# Editing an antibody Fv against a STAS domain-containing protein

The target is a STAS domain-containing protein from Mycobacteriales.

Target sequence: MTVLDAPSLAGSRDTAQQLLRALPHDLSDAEVILDCGGLLAATVSFADELVHEILVVRHARALRVVRVSDDEFGEYLAQRATEHEVSDRLSVA

Starting Fv, numbered sequentially along each chain: VH: QVQLQHSGGGLEQPGGSLRISCAASGFNVRSHEMSWVRQAPGKGLQWVSTISAYTGTTHYADSVRGRFTVSRDTSKNMVYLQMNSLRVEDTALYYCVKEDDGSTFWGQGTLVTVSS VL: DIQMTQSPATLSVSPGETVTLSCRASQSVGKFLAWYRHKAGQAPMILVSGGSTRASGAPARFSGSGYGTEFTLTITSLQSEDFAVYYCLQYLLTPYTFGQGTKVEVK

Structure prediction before any mutation:
Amino acid sequence: MTVLDAPSLAGSRDTAQQLLRALPHDLSDAEVILDCGGLLAATVSFADELVHEILVVRHARALRVVRVSDDEFGEYLAQRATEHEVSDRLSVA
Amino acid sequence: QVQLQHSGGGLEQPGGSLRISCAASGFNVRSHEMSWVRQAPGKGLQWVSTISAYTGTTHYADSVRGRFTVSRDTSKNMVYLQMNSLRVEDTALYYCVKEDDGSTFWGQGTLVTVSS
Amino acid sequence: DIQMTQSPATLSVSPGETVTLSCRASQSVGKFLAWYRHKAGQAPMILVSGGSTRASGAPARFSGSGYGTEFTLTITSLQSEDFAVYYCLQYLLTPYTFGQGTKVEVK
């Protein structure tokens, strides 16, 4: 179980990649939690990079995104998870 | 103001089925994690199931997995718990719970009794 | 599964006293810990979330602290409605788990 803290401004794939540097390349035995309590704004590109890299590329068993107060970001996460066919491994709170 | 209105509780026999419901107002069920929590007579609180915000991903306690199904109808702002293959130990007061980072709003609960 | 152990099981105190309740997790839950007050015949009431954040609508006399595996709830100046059962809940990982409860009763 690994907990990441989202940055306050999450504007790009590069921002997501910086956050993801804390994680192993192989997450097949792991569940990842992203704490969005400090997040003020995020783009669909940031959401896409998180979902794709954690669940598809690195094969995490689950991604749980918590303290989501921005409906737009919540919808981005759901939209990108559907596109990547990984909705069953993404939960949002 | 947040409100959670329960319905559908009652008496069933072991092996039977029952659907309980939670009507939400004051917020959209799509944007919040929703849970069912129960308390059997003389026992503590037990988490039963959760449906996540947005994606609707579901999770279950081991004791109910395969028998219970949580679902929602976001157009009607409803949360449901379909309880199949009921057992005597499922007898409890069932609460619908709006989750928000552990900060929660609880409905009044609905009683489910399973006895022969 | 993450097990939550509360202590003491029962606490006998007088109105107006200050008490501290404890909750221990079998593995780290970070800050993902909530406290509830549960009076018979009523729905449970959230008091604290995030380990230390007082919930909206919770009286100011309630405060939480802790991180990881060790958490406390402090109640200053107990009121009549505070004689109840208190539960901690970890909500880091499913299955979410409650502690067994601490009963606070009148001395």
């Amino acid at each position: 179980m690994t907990v990441l803290d989202a940055p306050s401004l999450a504007g790009s794939r590069d921002t997501a990649q910086q956050l993801l540097r804390a994680l192993p390349h192989d997450l097949s035995d792991a569940e990842v939690i992203l704490d969005c309590g400090g997040l003020l704004a995020a783009t669909v590109s940031f959401a896409d990079e998180l979902v794709h890299e954690i669940l598809v590329v690195r094969h995490a068993r689950a991604l749980r995104v918590v303290r989501v107060s921005d409906d737009e970001f919540g919808e981005y996460l759901a939209q990108r998870a559907t596109e990547h066919e990984v909705s069953d491994r993404l939960s949002v709170a | 103001q947040v409100q959670l209105q329960h319905s559908g509780g009652g008496l069933e026999q072991p092996g039977g089925s029952l659907r309980i419901s939670c009507a939400a107002s004051g917020f959209n069920v799509r944007s919040h994690e929703m849970s069912w929590v129960r308390q059997a007579p003389g026992k503590g609180l037990q988490w039963v199931s959760t449906i996540s915000a947005y994606t609707g991903t579901t999770h279950y306690a081991d004791s109910v997995r395969g028998r219970f199904t949580v679902s929602r109808d976001t157009s009607k702002n409803m949360v449901y718990l379909q309880m199949n293959s009921l057992r005597v130990e499922d007898t409890a007061l069932y609460y619908c719970v709006k989750e928000d980072d552990g900060s929660t709003f609880w409905g009044q609960g609905t009683l489910v009794t399973v006895s022969s | 599964d993450i097990q939550m152990t509360q202590s003491p099981a029962t606490l006998s105190v007088s109105p107006g006293e200050t008490v501290t309740l404890s909750c221990r997790a079998s593995q780290s839950v970070g800050k993902f810990l909530a406290w509830y007050r549960h009076k018979a015949g009523q729905a449970p009431m959230i008091l604290v979330s995030g380990g230390s954040t007082r919930a909206s609508g919770a009286p100011a006399r309630f405060s939480g602290s802790g991180y990881g595996t060790e958490f406390t709830l402090t109640i200053t100046s107990l009121q009549s409605e505070d004689f109840a059962v208190y539960y901690c809940l970890q909500y880091l990982l499913t299955p979410y788990t409650f502690g067994q409860g601490t009963k606070v009763e009148v001395k």

Every structure and outcome described here comes from prediction, and none from a binding experiment.

## Candidate 1: VH E33Y and VH S52L

VH Glu33, in CDR-H1, rests against target Ala93, and VH Ser52, in CDR-H2, against target Ser91. Replacing them with tyrosine and leucine is expected to hurt severely. No reliable pose emerges. Two bulkier side chains may crowd this target strand, but their effects cannot be separated. The starting design remains the template, the best design so far.

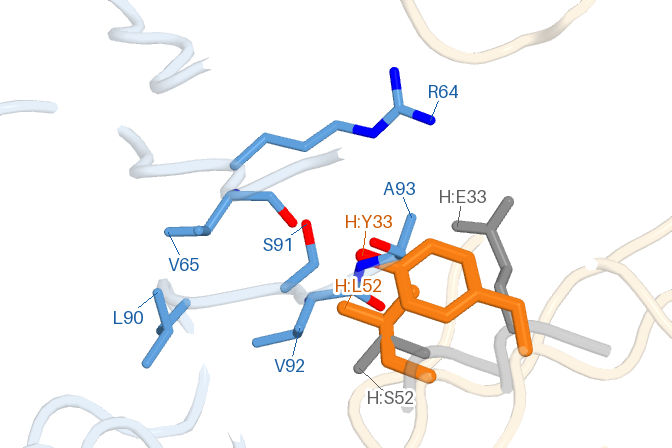
VH E33Y and S52L, laid onto the template's pose near target Ser91, Val92 and Ala93, with old side chains gray, new ones orange and target residues blue. The close-ups each come from a single predicted structure, whose polar contacts are dashed; the description keeps to bonds found in a majority of the models.

## Candidate 2: VL G30R

VL Gly30, in CDR-L1, has no lasting contact with the target. With arginine here, the design scores far below the template. The new side chain reaches target Val3 but forms no salt bridge, and VH Tyr54 loses its packing against target Asp71. A positive charge beside VL Lys31 may be unfavorable, though the contacts do not establish the cause.

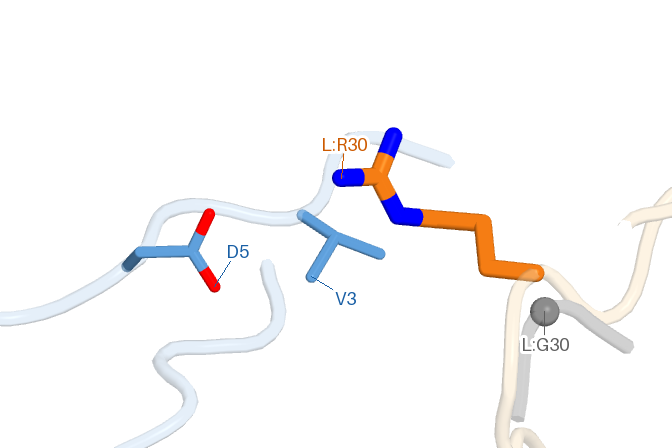
VL G30R with target Val3 and Asp5.

## Candidate 3: VH S52A and VL Y91E

VH Ser52 lies against target Ser91, while VL Tyr91, in CDR-L3, makes a backbone hydrogen bond to target Arg64. The alanine and glutamate variant is expected to be a much weaker binder. It has no dependable pose to inspect. Trading an aromatic ring for a charge is the more drastic edit, but this pair alone cannot assign the blame.

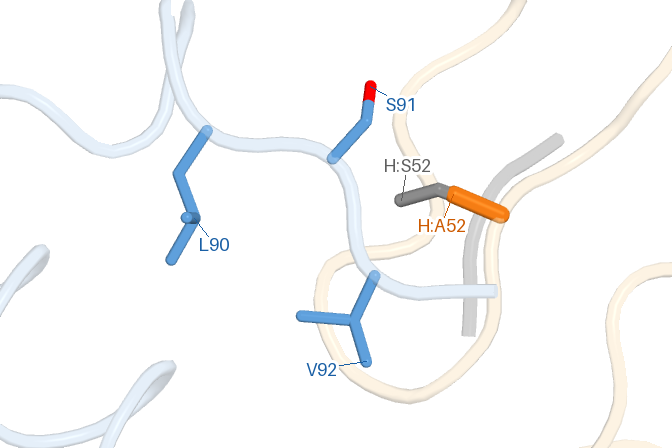
VH S52A with target Leu90, Ser91 and Val92.

## Candidate 4: VL K31D

VL Lys31 forms a salt bridge with target Asp35 but also lies near the positive charge of target Arg67. Reversing its charge is expected to help, and the candidate becomes the template.

VL Asp31 now pairs with Arg67 and has Asp35 as its like-charged neighbor. VL Phe32 gains packing against Arg67, while VL Tyr91 loses its backbone hydrogen bond. Between these opposite target charges, Arg67 appears the more valuable partner, perhaps because pairing with it also holds it against the phenylalanine ring.

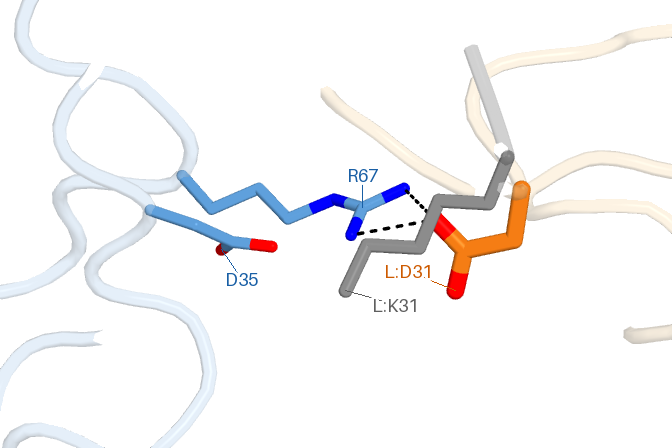
VL K31D with target Asp35 and Arg67.

## Candidate 5: VH R30I and VH S52R

VH Arg30 makes a salt bridge with Glu75 on a target helix, and VH Ser52 touches target Ser91. Isoleucine and arginine in their places score far below the template. The pose is too uncertain to interpret. Losing the charge pair could be responsible, as could forcing a long side chain into serine's space.

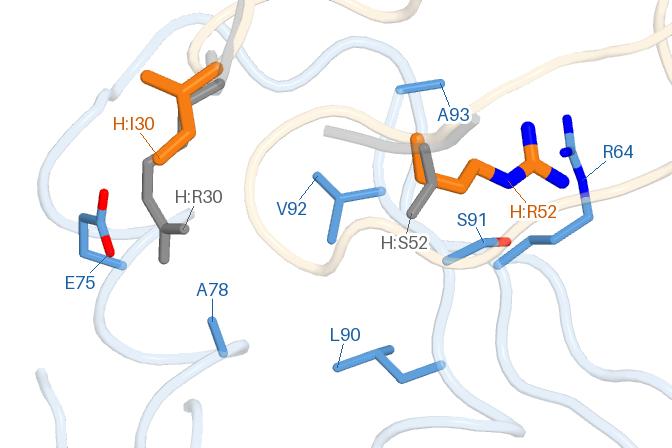
VH R30I and S52R, laid onto the template's pose near target Glu75, Ser91 and Val92.

## Candidate 6: VL D31G

VL Asp31 pairs with target Arg67 while sitting close to target Asp35. Removing its side chain is expected to hurt badly. Glycine makes no steady contact, and both VH Asp101 and VL Phe32 stop packing against Arg67, although the VL Tyr91 backbone bond returns. The aspartate thus seems to organize contacts around Arg67, and its benefit probably goes beyond removing lysine's repulsion.

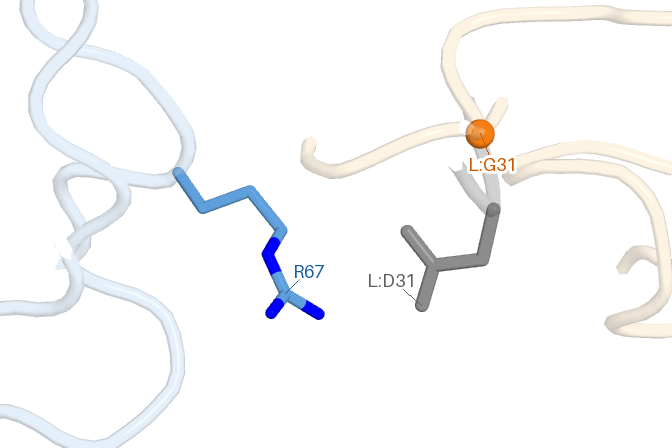
VL D31G with target Arg67.

## Candidate 7: VH T55V

VH Thr55, in CDR-H2, packs against target Ala78 and Leu90 and hydrogen-bonds to the Leu90 backbone. The valine variant is expected to be a stronger binder and is carried forward as the template.

Valine has nearly the same shape, with a methyl group in place of the hydroxyl. It keeps both packing contacts and gives up the hydrogen bond. Between two nonpolar residues, that bond may not repay the cost of stripping water from a hydroxyl.

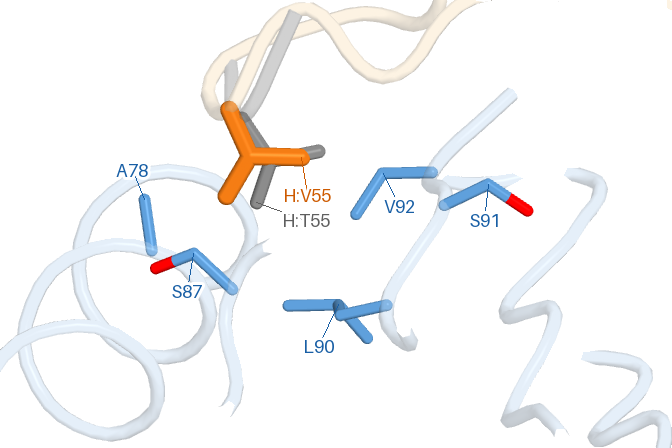
VH T55V with target Ala78, Ser87 and Leu90.

## Candidate 8: VH D101Y and VL F32D

VH Asp101, in CDR-H3, forms a salt bridge with target Arg67, and VL Phe32 covers target Asp35, Val66 and Arg67. Changing them to tyrosine and aspartate, respectively, drops the design far below the template. The tyrosine packs against Val66 and Arg67 without the charge pair, and VL Asp32 finds no steady partner. A ring supplied from VH apparently cannot make up for the combined losses.

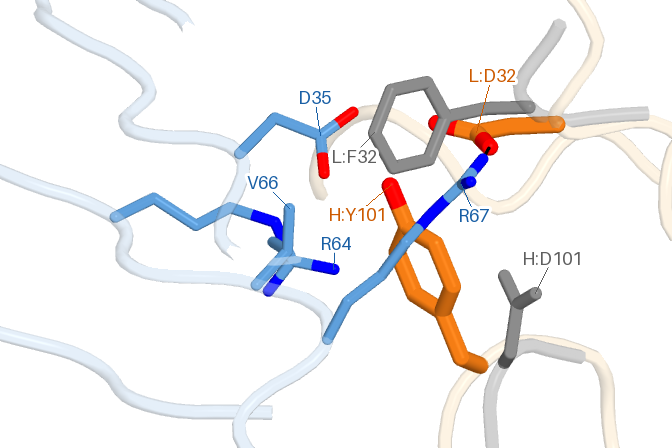
VH D101Y and VL F32D with target Asp35, Val66 and Arg67.

## Candidate 9: VH E33D

VH Glu33 packs against target Ala93. Aspartate keeps the charge and is one methylene shorter. This edit is expected to hurt greatly, and no trustworthy pose is found. Charge alone appears insufficient here, so glutamate's reach may matter.

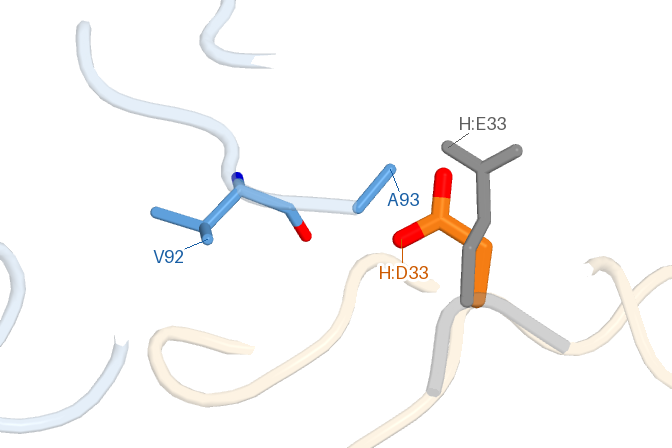
VH E33D with target Val92 and Ala93.

## Candidate 10: VL Y91D

In the current template, VL Tyr91 only grazes target Arg64 and Arg67. Aspartate at this position is expected to give a weaker binder. It makes a backbone hydrogen bond to Arg64 but no salt bridge with either arginine. The ring may support the binder's own loops, which would also fit the result with glutamate in candidate 3.

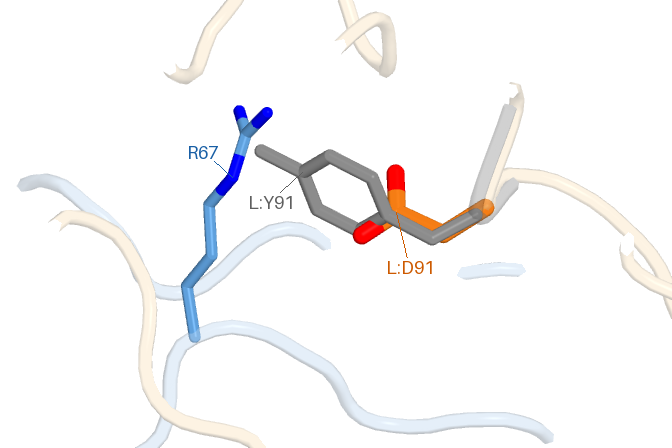
VL Y91D with target Arg67.

## Candidate 11: VL G30R and VL T94F

Neither VL Gly30 nor VL Thr94, in CDR-L3, touches the target consistently. With arginine and phenylalanine, the candidate scores above the template and replaces it.

VL Arg30 packs against target Val3 and forms salt bridges with target Asp5 and Asp35. VL Phe94 lies against target Arg64, a suitable partner for an aromatic face, and VH His59 gains a hydrogen bond to target Ser91. Unlike in candidate 2, the new arginine has aspartate as its neighbor at VL 31, which may help it reach the acidic patch. Neither edit is tested alone on this template, so the gain belongs to the pair.

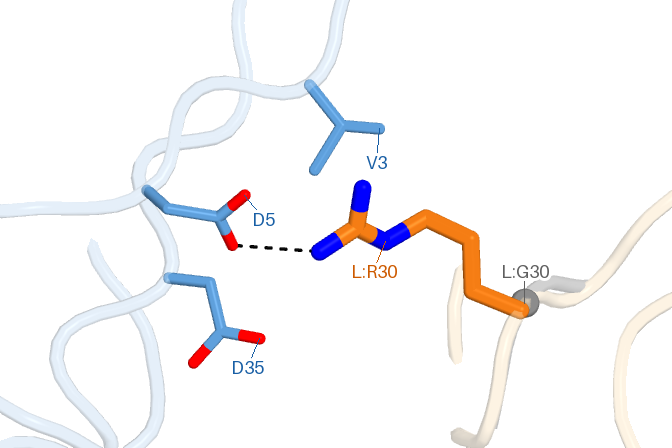
VL G30R with target Val3, Asp5 and Asp35.

## Candidate 12: VH S31R

VH Ser31, in CDR-H1, just brushes target Asp71. The arginine variant scores about level with the template and is not retained. It packs against Asp71 and forms a salt bridge with it, but the cost of desolvating the charges and ordering a flexible side chain may cancel the benefit.

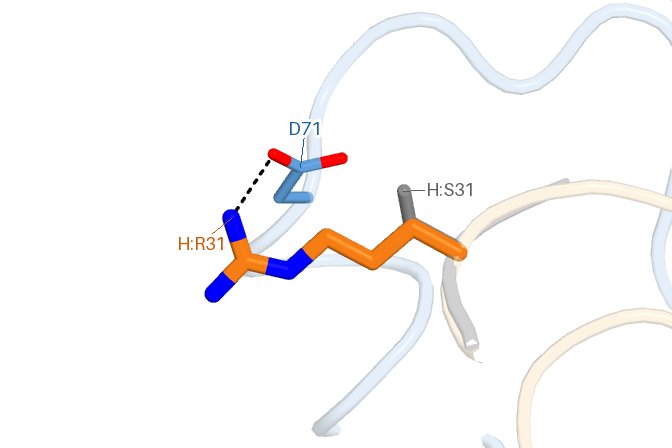
VH S31R with target Asp71.

## Candidate 13: VL L92E

VL Leu92, in CDR-L3, packs against target Ile33 and makes a backbone hydrogen bond to target Arg64. With glutamate, the design is expected to be a far weaker binder.

The backbone bond survives, but the side chain now touches target Met1 in place of Ile33. VL Arg30 loses its salt bridge with target Asp5, and VL Phe32 its packing against target Asp35. New contacts with Arg64, including a salt bridge from VH Glu33, do not compensate. A charge probably suits this hydrophobic spot poorly.

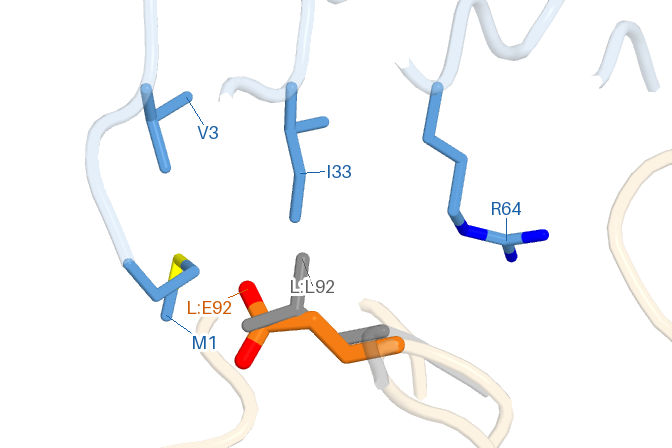
VL L92E with target Met1, Val3, Ile33 and Arg64.

## Candidate 14: VH T57Y and VL L93E

VH Thr57, in CDR-H2, hydrogen-bonds to the backbone of target Ser87 and Leu90, and VL Leu93 touches target Met1. Substituting tyrosine and glutamate is expected to hurt. The tyrosine trades both bonds for packing and a backbone hydrogen bond at target Asp88, while the glutamate stays against Met1. Either the lost bonds or the charge beside methionine could explain the decline.

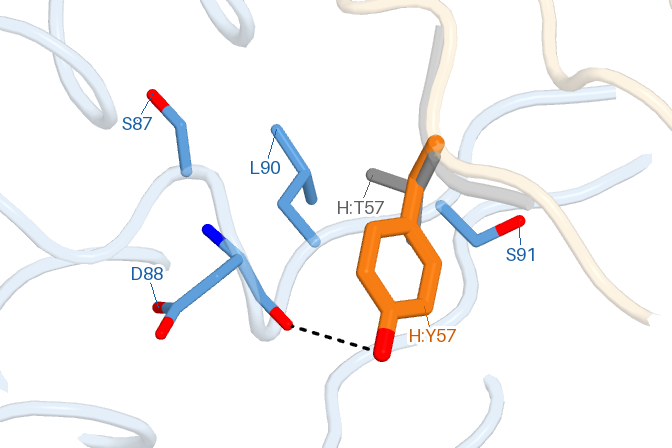
VH T57Y with target Ser87, Asp88 and Leu90.

## Candidate 15: VH D101G and VL L93V

VH Asp101 packs and pairs with target Arg67, and VL Leu93 rests on target Met1. Glycine and valine together are expected to make little difference, so the template stays. Valine preserves the Met1 contact, while glycine has no steady partner. Unless the edits offset each other, this salt bridge is dispensable, perhaps because VL Asp31 already pairs with Arg67.

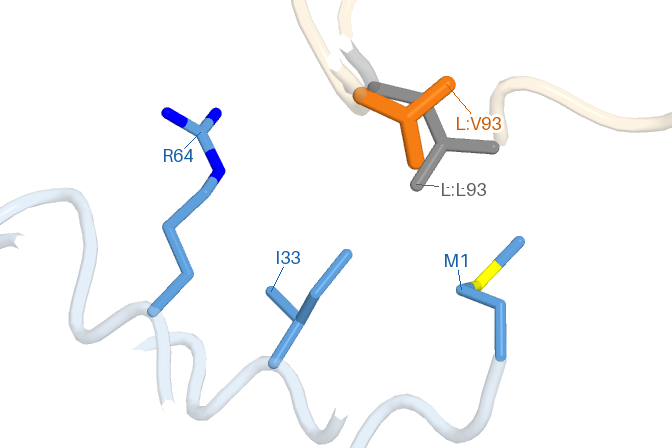
VL L93V with target Met1, Ile33 and Arg64.

## Candidate 16: VH E33D

VH Glu33 still lies against target Ala93, and the edit from candidate 9 is now made on the newer template. The variant scores far below that template. This time there is a pose: aspartate still touches Ala93, but VH Ala53 loses its packing against target Val92. The shorter side chain may disturb how neighboring CDR-H2 sits on the strand.

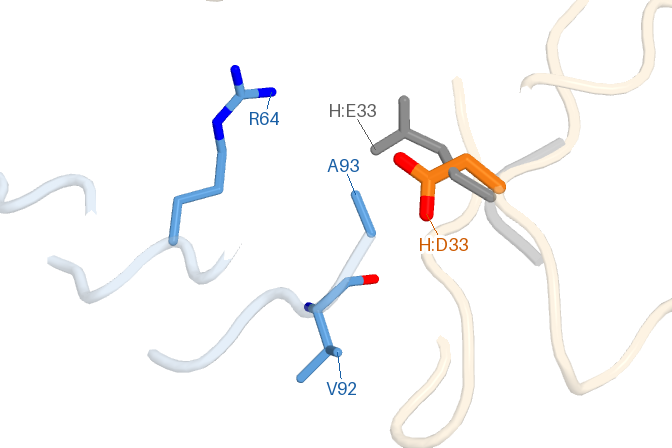
VH E33D with target Arg64, Val92 and Ala93.

## Candidate 17: VH R30S and VH S52D

VH Arg30 pairs with target Glu75, and VH Ser52 packs against target Ser91. Serine and aspartate in these positions are expected to hurt substantially. The aspartate adds a hydrogen bond to Ser91, but the Glu75 salt bridge disappears. VH Tyr54 also loses packing against target Asp71, VH Val55 against target Leu90, and VH Thr57 loses its bond to target Ser87. CDR-H2 seems to be unsettled, and either edit could be the cause.

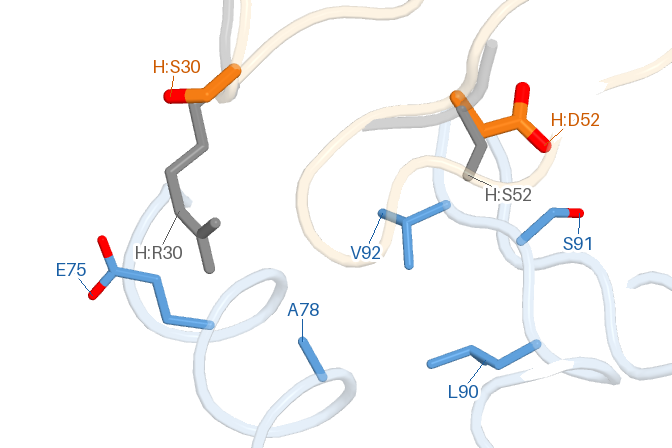
VH R30S and S52D with target Glu75, Leu90 and Ser91.

## Candidate 18: VH S52A

VH Ser52, against target Ser91, now changes to alanine with no accompanying edit. The candidate scores roughly even with the template and is not adopted. Alanine keeps the Ser91 contact, while VH Val55 exchanges target Leu90 for Ser87. The hydroxyl appears unnecessary, which points toward VL Y91E as the main problem in candidate 3, although the template has changed since then.

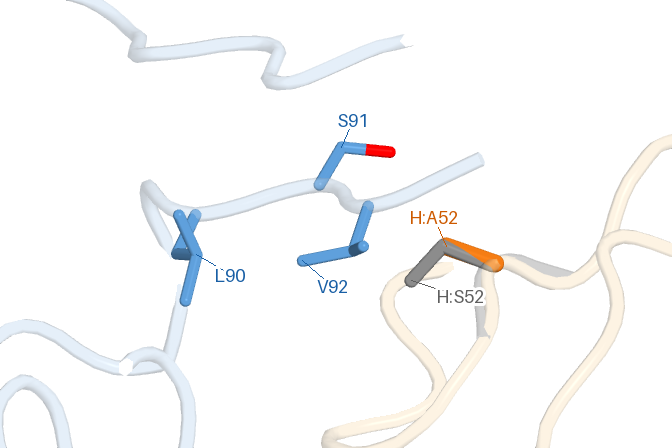
VH S52A with target Leu90, Ser91 and Val92.

## The resulting design

The overall best is candidate 11, carrying VH T55V and VL G30R, K31D and T94F. It is expected to be a much stronger binder than the starting Fv, and its interface is predicted with confidence.

Final sequence: VH: QVQLQHSGGGLEQPGGSLRISCAASGFNVRSHEMSWVRQAPGKGLQWVSTISAYVGTTHYADSVRGRFTVSRDTSKNMVYLQMNSLRVEDTALYYCVKEDDGSTFWGQGTLVTVSS VL: DIQMTQSPATLSVSPGETVTLSCRASQSVRDFLAWYRHKAGQAPMILVSGGSTRASGAPARFSGSGYGTEFTLTITSLQSEDFAVYYCLQYLLFPYTFGQGTKVEVK

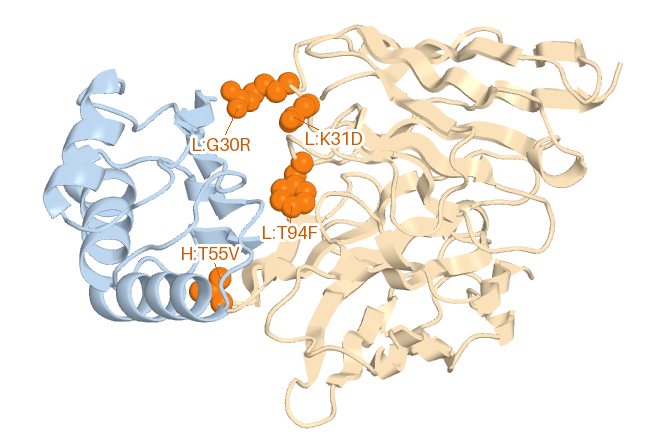
The whole final complex, with the target pale blue, the binder pale orange and the side chains that differ from the start as orange spheres.

## What this target wants from a binder

On the VH side, the predictions favor a close fit to the target strand from Leu90 to Ala93 and the adjacent helix. VH Ala53 hydrogen-bonds backbone to backbone with target Val92, and VH Tyr54 covers the helix from Asp71 to Glu75. VH 55 prefers nonpolar valine to threonine, and VH 33 prefers glutamate to aspartate. Serine or alanine suits VH 52. Larger residues there, and replacements of VH Arg30 or Thr57, appear only in unfavorable pairs, so keeping those positions is prudent but not proven necessary.

On the VL side, the predictions favor aspartate at VL 31 facing target Arg67, with VL Phe32 packed alongside. In that setting, arginine at VL 30 toward target Asp5 and Asp35 is favored together with phenylalanine at VL 94 against target Arg64. VL 92 is best kept hydrophobic against target Ile33, while VL 93 appears to accept leucine or valine.

The predictions argue against acidic residues at VL 91 and 92, glycine at VL 31, and arginine at VL 30 in the starting context. They also give little reason to pursue every available salt bridge: adding one at VH 31 or dropping the one from VH 101 comes with little change, whereas the favored charge pairs come with packing around them.